The target was dihydroneopterin aldolase from a Marinimicrobia bacterium.

Target sequence: MHKYKIKDLKFHGYHGLYEEEKENGQNFFITISYEVKNSNDIKDEIHDVIDYSMIIKHTKFIFKSKRYVLMENLCKDIYDYLTSRFPVINLSIEIKKINPTLNDEVEYISTLYNG

Starting antibody Fv, with VH and VL each numbered sequentially: VH: QVQLPESGPRLVKPSETLSLTCSVSGESISNDEAQWTWIRQHPGKGLEWIGNILDGLPTEYSPSLKTRLTISIDTSKNQFYLRLNSATAADTAVYYCARLSVMRRGKVPLGMALDVWGQGTTVTVSS VL: DIVMTQSPLSLPVTPGEPASISCRSSQSLVDSDGQLYLDWYLQKPGQSPQLLIYLASKRFSGVPDRFSGSGSGTYFTLKISRVEAEDVGVYYCMQNLKLPFTFGQGTKVEIK

Computed backbone of the complex, before any changes:
Amino acid sequence: MHKYKIKDLKFHGYHGLYEEEKENGQNFFITISYEVKNSNDIKDEIHDVIDYSMIIKHTKFIFKSKRYVLMENLCKDIYDYLTSRFPVINLSIEIKKINPTLNDEVEYISTLYNG
Amino acid sequence: QVQLPESGPRLVKPSETLSLTCSVSGESISNDEAQWTWIRQHPGKGLEWIGNILDGLPTEYSPSLKTRLTISIDTSKNQFYLRLNSATAADTAVYYCARLSVMRRGKVPLGMALDVWGQGTTVTVSS
Amino acid sequence: DIVMTQSPLSLPVTPGEPASISCRSSQSLVDSDGQLYLDWYLQKPGQSPQLLIYLASKRFSGVPDRFSGSGSGTYFTLKISRVEAEDVGVYYCMQNLKLPFTFGQGTKVEIK
């Protein structure tokens, strides 16, 4: 079974608990990992796989449609949208912030949701 | 300025397909901060949401209409469409297309609302 | 489906006086972001609906400040502080928290 990963999809947004995050914004990096139902039937044709651009488009839509205070909710909403629209299994959504407001001693903080 | 004129036949016979077109002018239908929406208003009654479409992806449909309903989009024509199969008298209504847009305060997205509506087109389903 | 119930269904008004319309939802319209997913629309005679208020209390661009919205959980109010003749029409609340999006029955506002 093939496993797919879209690593560190970069979006600018205003998500987060703190007022500085709401006012100034920051870059977020989203990693999406998944497998495709019945992927063992792949013939060398483009329609036999999920078009990654459609996954990215849906993810961008959720990311941009409103502000989330908690990354857990953004992760879950992306997860729910993708599972309802694509034949994916073992889906995992990770959202990473590289310059967290409260702790300059870490390289990044991330939230992961996998169902 | 964004405008959403609806067009299509105003009279549809029972059991036939109701088909409407919404032409988007003043912006690209590929706007990634919008969904395109069909809503109808029955005679002397309120508004009913029919469905939303996001470019290139399956739409969200009202559960009550889903088995008869297709909403589609043609980005090269800047148009989106409504097809409602097996029309009955209960489908007589004014049909609106509308834009479901991201609302903002400054740069911050707050949520979505129906900020642009077409003028509406009346469709009558009658013998 | 979330059922939206408006009151009153008909509201005769005198110009210059305040007016108030209520909307009740069968489920809470609060999302995890703390916002209330309730919009108000006005359909003036012979026109398409137009957005007045989104997220229960936020006025859409160009909407006069005599219109205000408020609410909590399942109960919402649209107020007009001083009714003008141009405010006549049918007012609808709509929830957009959960699909299918649903509207109230409408409140017809007309001059006495």

All structures and outcomes here were computed predictions, not laboratory measurements.

The first step was Q to D at position 35 of VL, for which the computed result was tighter binding. The glutamine had made no lasting contact, whereas the aspartate formed a salt bridge with target K66. VL D31 and D33 already paired with that lysine, so the added carboxylate probably reinforced an acidic cluster around its positive charge. The mutation was carried forward.

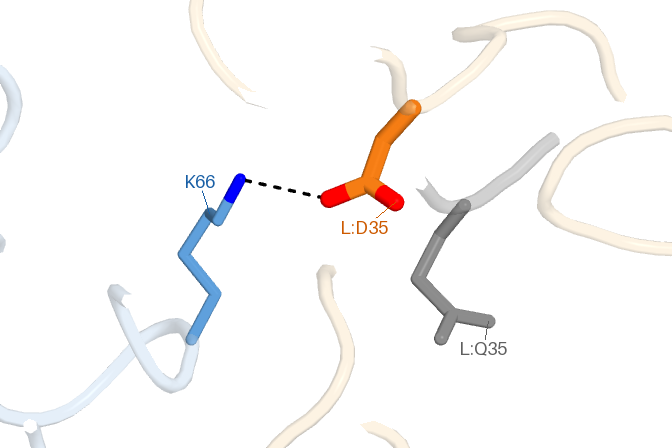
Q to D at VL position 35 beside target K66, with the old side chain gray, the new one orange and the target blue. The close-ups each come from a single predicted structure, whose polar contacts are dashed; the discussion ignores those that don't recur across predictions.

Consider next R to G at position 104 and M to N at position 112, both in VH. Together they hurt predicted binding severely and were discarded. VH R104 had only grazed target K64, but VH M112 had packed against target F61 and S65. The variant could not be placed reliably. A short, polar amide may have covered the phenyl ring poorly, though the glycine could also have loosened CDR-H3.

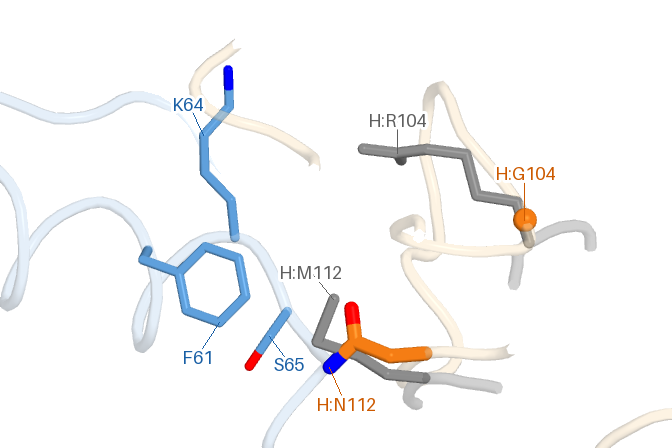
M to N at VH position 112 and R to G at 104, with target F61, K64 and S65.

The VH mutant with D to N at position 32 and T to S at position 59 was expected to bind about as well as the best design so far, and was not kept. VH N32 gave up a salt bridge to target K60, and VH S59 lost a faint contact with target R85. The bridge between VH D55 and target K57 also disappeared, suggesting that neither ion pair was essential.

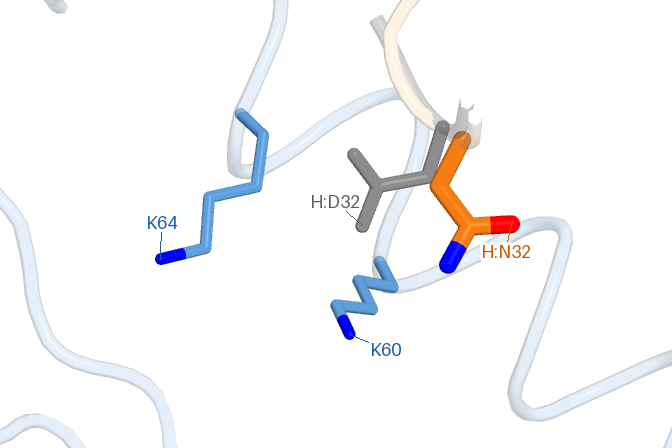
D to N at VH position 32, with target K60 and K64.

Step four combined P to Y at position 109 and G to D at position 111 of VH with S to R at position 32 of VL. Predicted binding fell far behind the best design so far. VH P109 and G111 had made backbone hydrogen bonds to target R67 and S65, respectively, and VL S32 had bonded to target N73. No dependable structure emerged, but larger side chains plausibly prevented such close approaches.

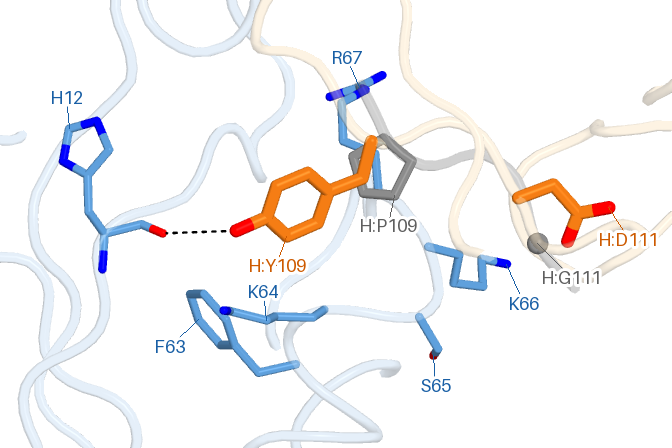
P to Y at VH position 109 and G to D at 111, with target K64, S65, K66 and R67.

For A to V at position 34 of VH with F to Y at position 101 of VL, the computation gave tighter binding, and both were kept. Neither position touched the target consistently, before or after. Among other shifts, VH V108 gained packing against target Y14 and VH P109 lost it against target S65. These contacts did not clearly explain the gain.

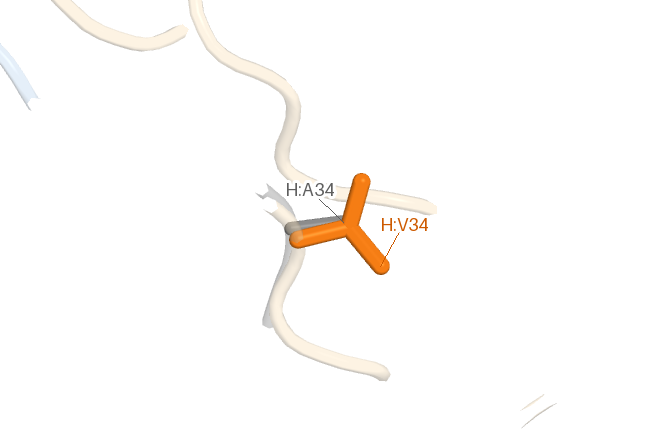
A to V at VH position 34, with no target residue near enough to draw.

Next came three VH mutations: D to N at position 32, L to I at position 57 and V to F at position 102. They hurt modelled binding and were dropped. VH N32 lost the bridge to target K60, VH position 57 moved from target K57 and H58 to K60 and F61, and VH F102 reached beyond target S65 to K64 and K66. The whole binder shifted, taking VH L54 off target F61, so the new contacts may have come at the expense of a better fit.

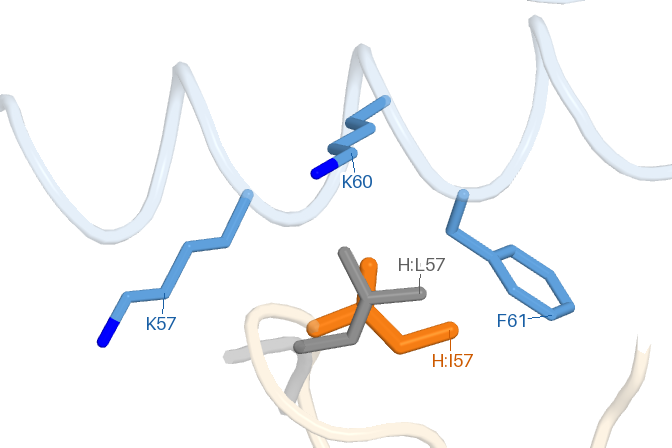
L to I at VH position 57, with target K57, K60 and F61 and the old binder laid onto the new pose.

The VH mutant carrying D to V at position 32, D to Q at position 55 and K to L at position 107 was expected to bind far less avidly than the best design so far. VH D32 had paired with target K60, VH D55 had made a backbone hydrogen bond to target K57, and VH K107 had rested on target Y14. Removing two acids beside target lysines may have spoiled the charge match, although no trustworthy structure was available to show it.

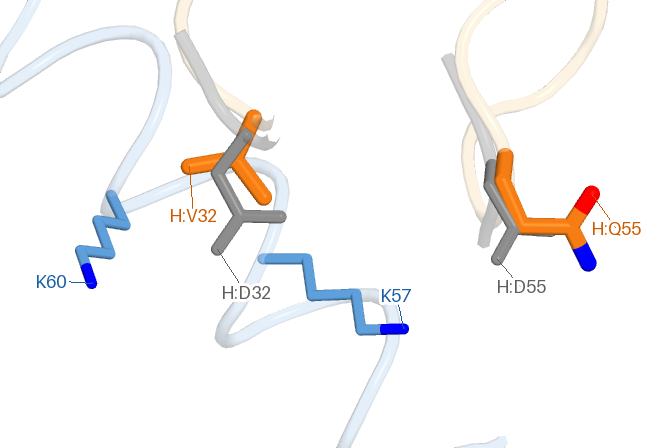
D to V at VH position 32 and D to Q at 55, with target K57 and K60.

Modelled binding by the VH variant with Q to I at position 35 and K to I at position 107 trailed the best design so far by a wide margin. Like the residues they replaced, VH I35 lay against target F61 and VH I107 against target Y14. The contacts therefore left the loss unexplained.

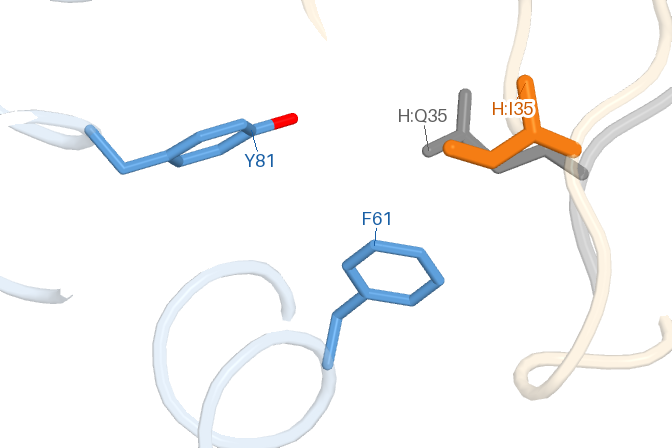
Q to I at VH position 35, with target F61 and Y81.

Step nine joined L to Y at position 57, E to D at position 60 and R to Y at position 104 of VH with S to D at position 32 of VL. Computed binding was tighter, and all four were carried forward. Where the leucine had lain on target K57 and H58, VH Y57 packed against target M54 and F86 and hydrogen-bonded to the R85 backbone. A ring with a polar tip plausibly suited that patch, though its contribution was not isolated. VH D60 retained the bridge to target R85, and VH Y104 remained marginal. VL D32 traded packing on target N73 for a potentially repulsive approach to target D77.

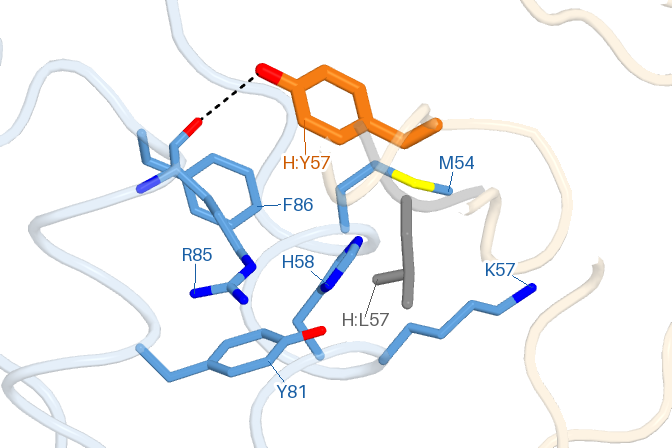
L to Y at VH position 57, with target M54, K57, H58, R85 and F86.

Take next L to M at position 54 and G to P at position 111 of VH, with D to Y at position 32 and L to S at position 99 of VL. The set greatly harmed predicted binding and was rejected. VH L54 had covered target H58 and F61, and VH G111 had bonded to the backbone of target S65. VL D32 had sat near target D77, and VL L99 had brushed target R85. Proline, which restricts the backbone and lacks an amide hydrogen, was one possible cause, but the complex was too uncertain to tell.

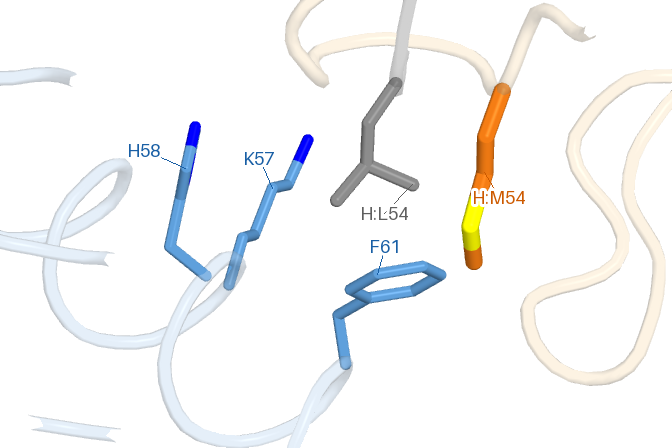
L to M at VH position 54, with target K57, H58 and F61.

The VH mutant with L to N at position 54 and P to W at position 109 was predicted to bind much less avidly than the best design so far. It found no convincing orientation. Asparagine probably matched the rings of target H58 and F61 less well than leucine. Bulky tryptophan may not have fitted where proline had nestled against target K64 and K66 and bonded to the R67 backbone.

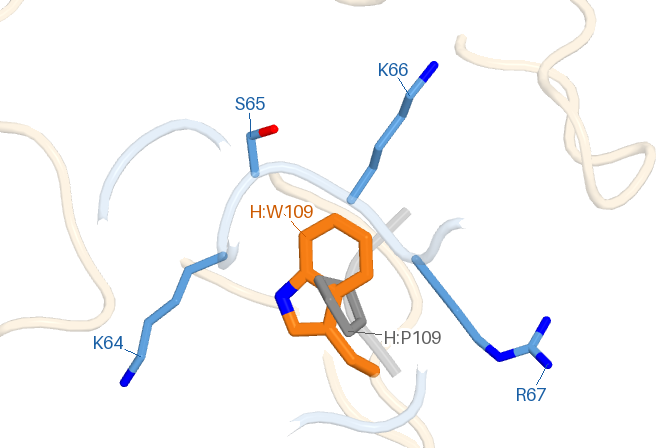
P to W at VH position 109, with target K64, S65, K66 and R67.

For Q to L at position 35 and P to G at position 58 of VH, with L to I at position 36 of VL, computed binding was tighter. All three were retained. VH L35 lost a hydrogen bond to target Y81 but stayed on F61, a natural partner for a nonpolar side chain. VH G58 newly skimmed target H58, Y81 and R85, while VL position 36 still made no regular contact. Elsewhere, VH E33 gained a salt bridge to target K64, and VH G111 lost its backbone bond to target S65. No single mutation could be credited.

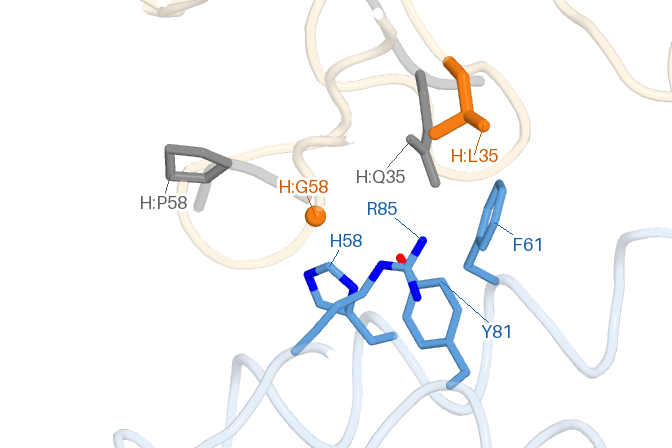
Q to L at VH position 35 and P to G at 58, with target H58, F61, Y81 and R85.

Step thirteen brought Y to D at position 57, G to N at position 58 and Y to E at position 104 of VH, plus D to Y at position 35 of VL. They hurt predicted binding badly and were discarded. VH D57 lost the packing against target M54 and F86, VH E104 lost a slight contact with target K64, and VL Y35 could not form the salt bridge to target K66. New contacts from VH N58 to target H58 and from VL Y35 to the target R67 backbone apparently did not compensate.

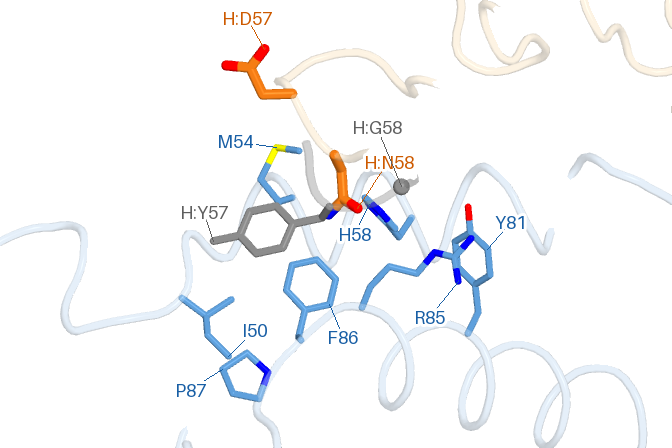
G to N at VH position 58 and Y to D at 57, with target M54, H58, R85 and F86.

The mutant with L to G at position 110 of VH was expected to bind less avidly than the best design so far. The leucine had only brushed target S65 and K66, and the glycine still brushed S65. Among other rearrangements, however, VH E33 lost its packing and salt bridge with target K64. The leucine may thus have acted indirectly, by steadying CDR-H3.

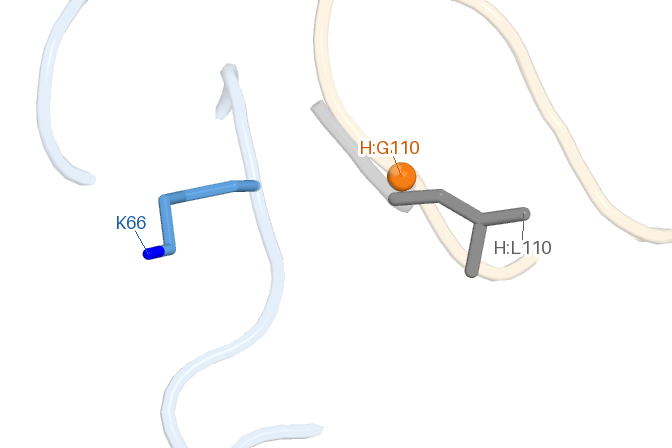
L to G at VH position 110, with target K66.

The next variant had D to L at position 32 and Y to W at position 57 of VH, with D to T at position 31 and D to G at position 33 of VL. Its predicted binding lagged far behind the best design so far. VH L32 added packing against target K60, and VH W57 against target P87. However, both VL mutations removed salt bridges to target K66, and VL G33 also lacked the aspartate's hydrogen bonds to target N73 and the backbone of V69 and L70. Losing this polar network probably outweighed the added packing.

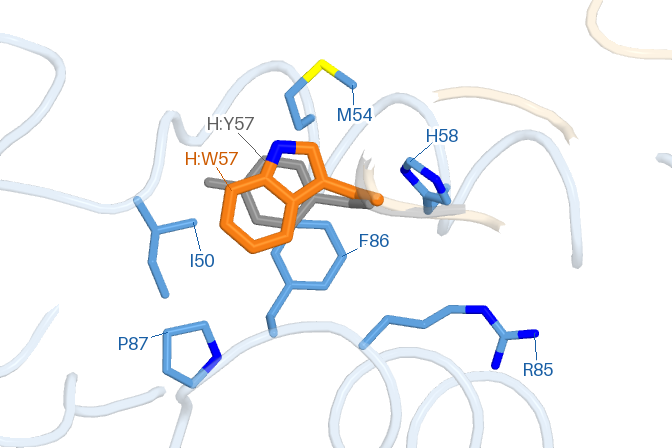
Y to W at VH position 57, with target M54, F86 and P87.

For D to A at position 60 and P to F at position 109, both in VH, computed binding was far weaker, and neither was kept. The complex could not be modelled with confidence. Alanine had no charge to pair with target R85, and phenylalanine may have crowded target K64 to R67, where proline had fitted closely.

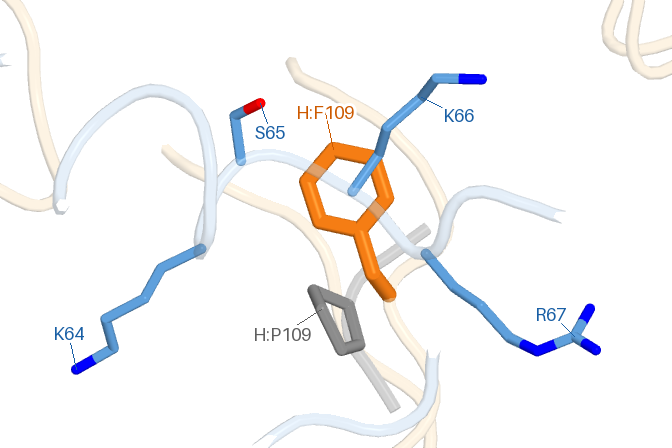
P to F at VH position 109, with target K64 to R67 and the variant laid onto the earlier design's pose.

The best design overall came from step twelve and was predicted to bind far more tightly than the start.

Final sequences: VH: QVQLPESGPRLVKPSETLSLTCSVSGESISNDEVLWTWIRQHPGKGLEWIGNILDGYGTDYSPSLKTRLTISIDTSKNQFYLRLNSATAADTAVYYCARLSVMYRGKVPLGMALDVWGQGTTVTVSS VL: DIVMTQSPLSLPVTPGEPASISCRSSQSLVDDDGDIYLDWYLQKPGQSPQLLIYLASKRFSGVPDRFSGSGSGTYFTLKISRVEAEDVGVYYCMQNLKLPYTFGQGTKVEIK

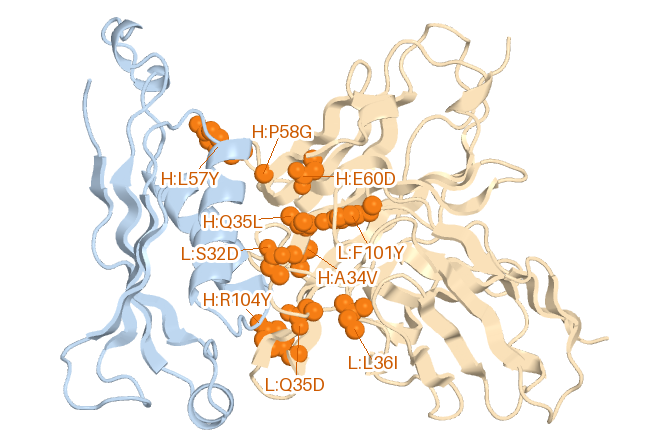
The final complex, with the target pale blue, the binder pale orange and side chains that differ from the start as orange spheres.

The predictions favored aspartates at VL positions 31, 33 and 35 around target K66, with VL D33 also bonding to the backbone of target V69 and L70. Further acids at VH positions 33, 55 and 60 met target K64, K57 and R85, although not every salt bridge appeared necessary. Target F61 was covered by nonpolar VH L35, L54 and M112, and target M54 and F86 by aromatic VH Y57. In CDR-H3, the favored design kept VH K107 and V108 on target Y14, and compact VH P109 bonded to the target R67 backbone.

The predictions argued against stripping acids from around target K66, putting short polar residues at VH positions 54, 57 or 112, placing aromatics at VH position 109, and replacing VH K107 or G111. Those cautions were inferred from combined mutations. Only the predicted benefit of aspartate at VL position 35 and the cost of glycine at VH position 110 were seen in isolation.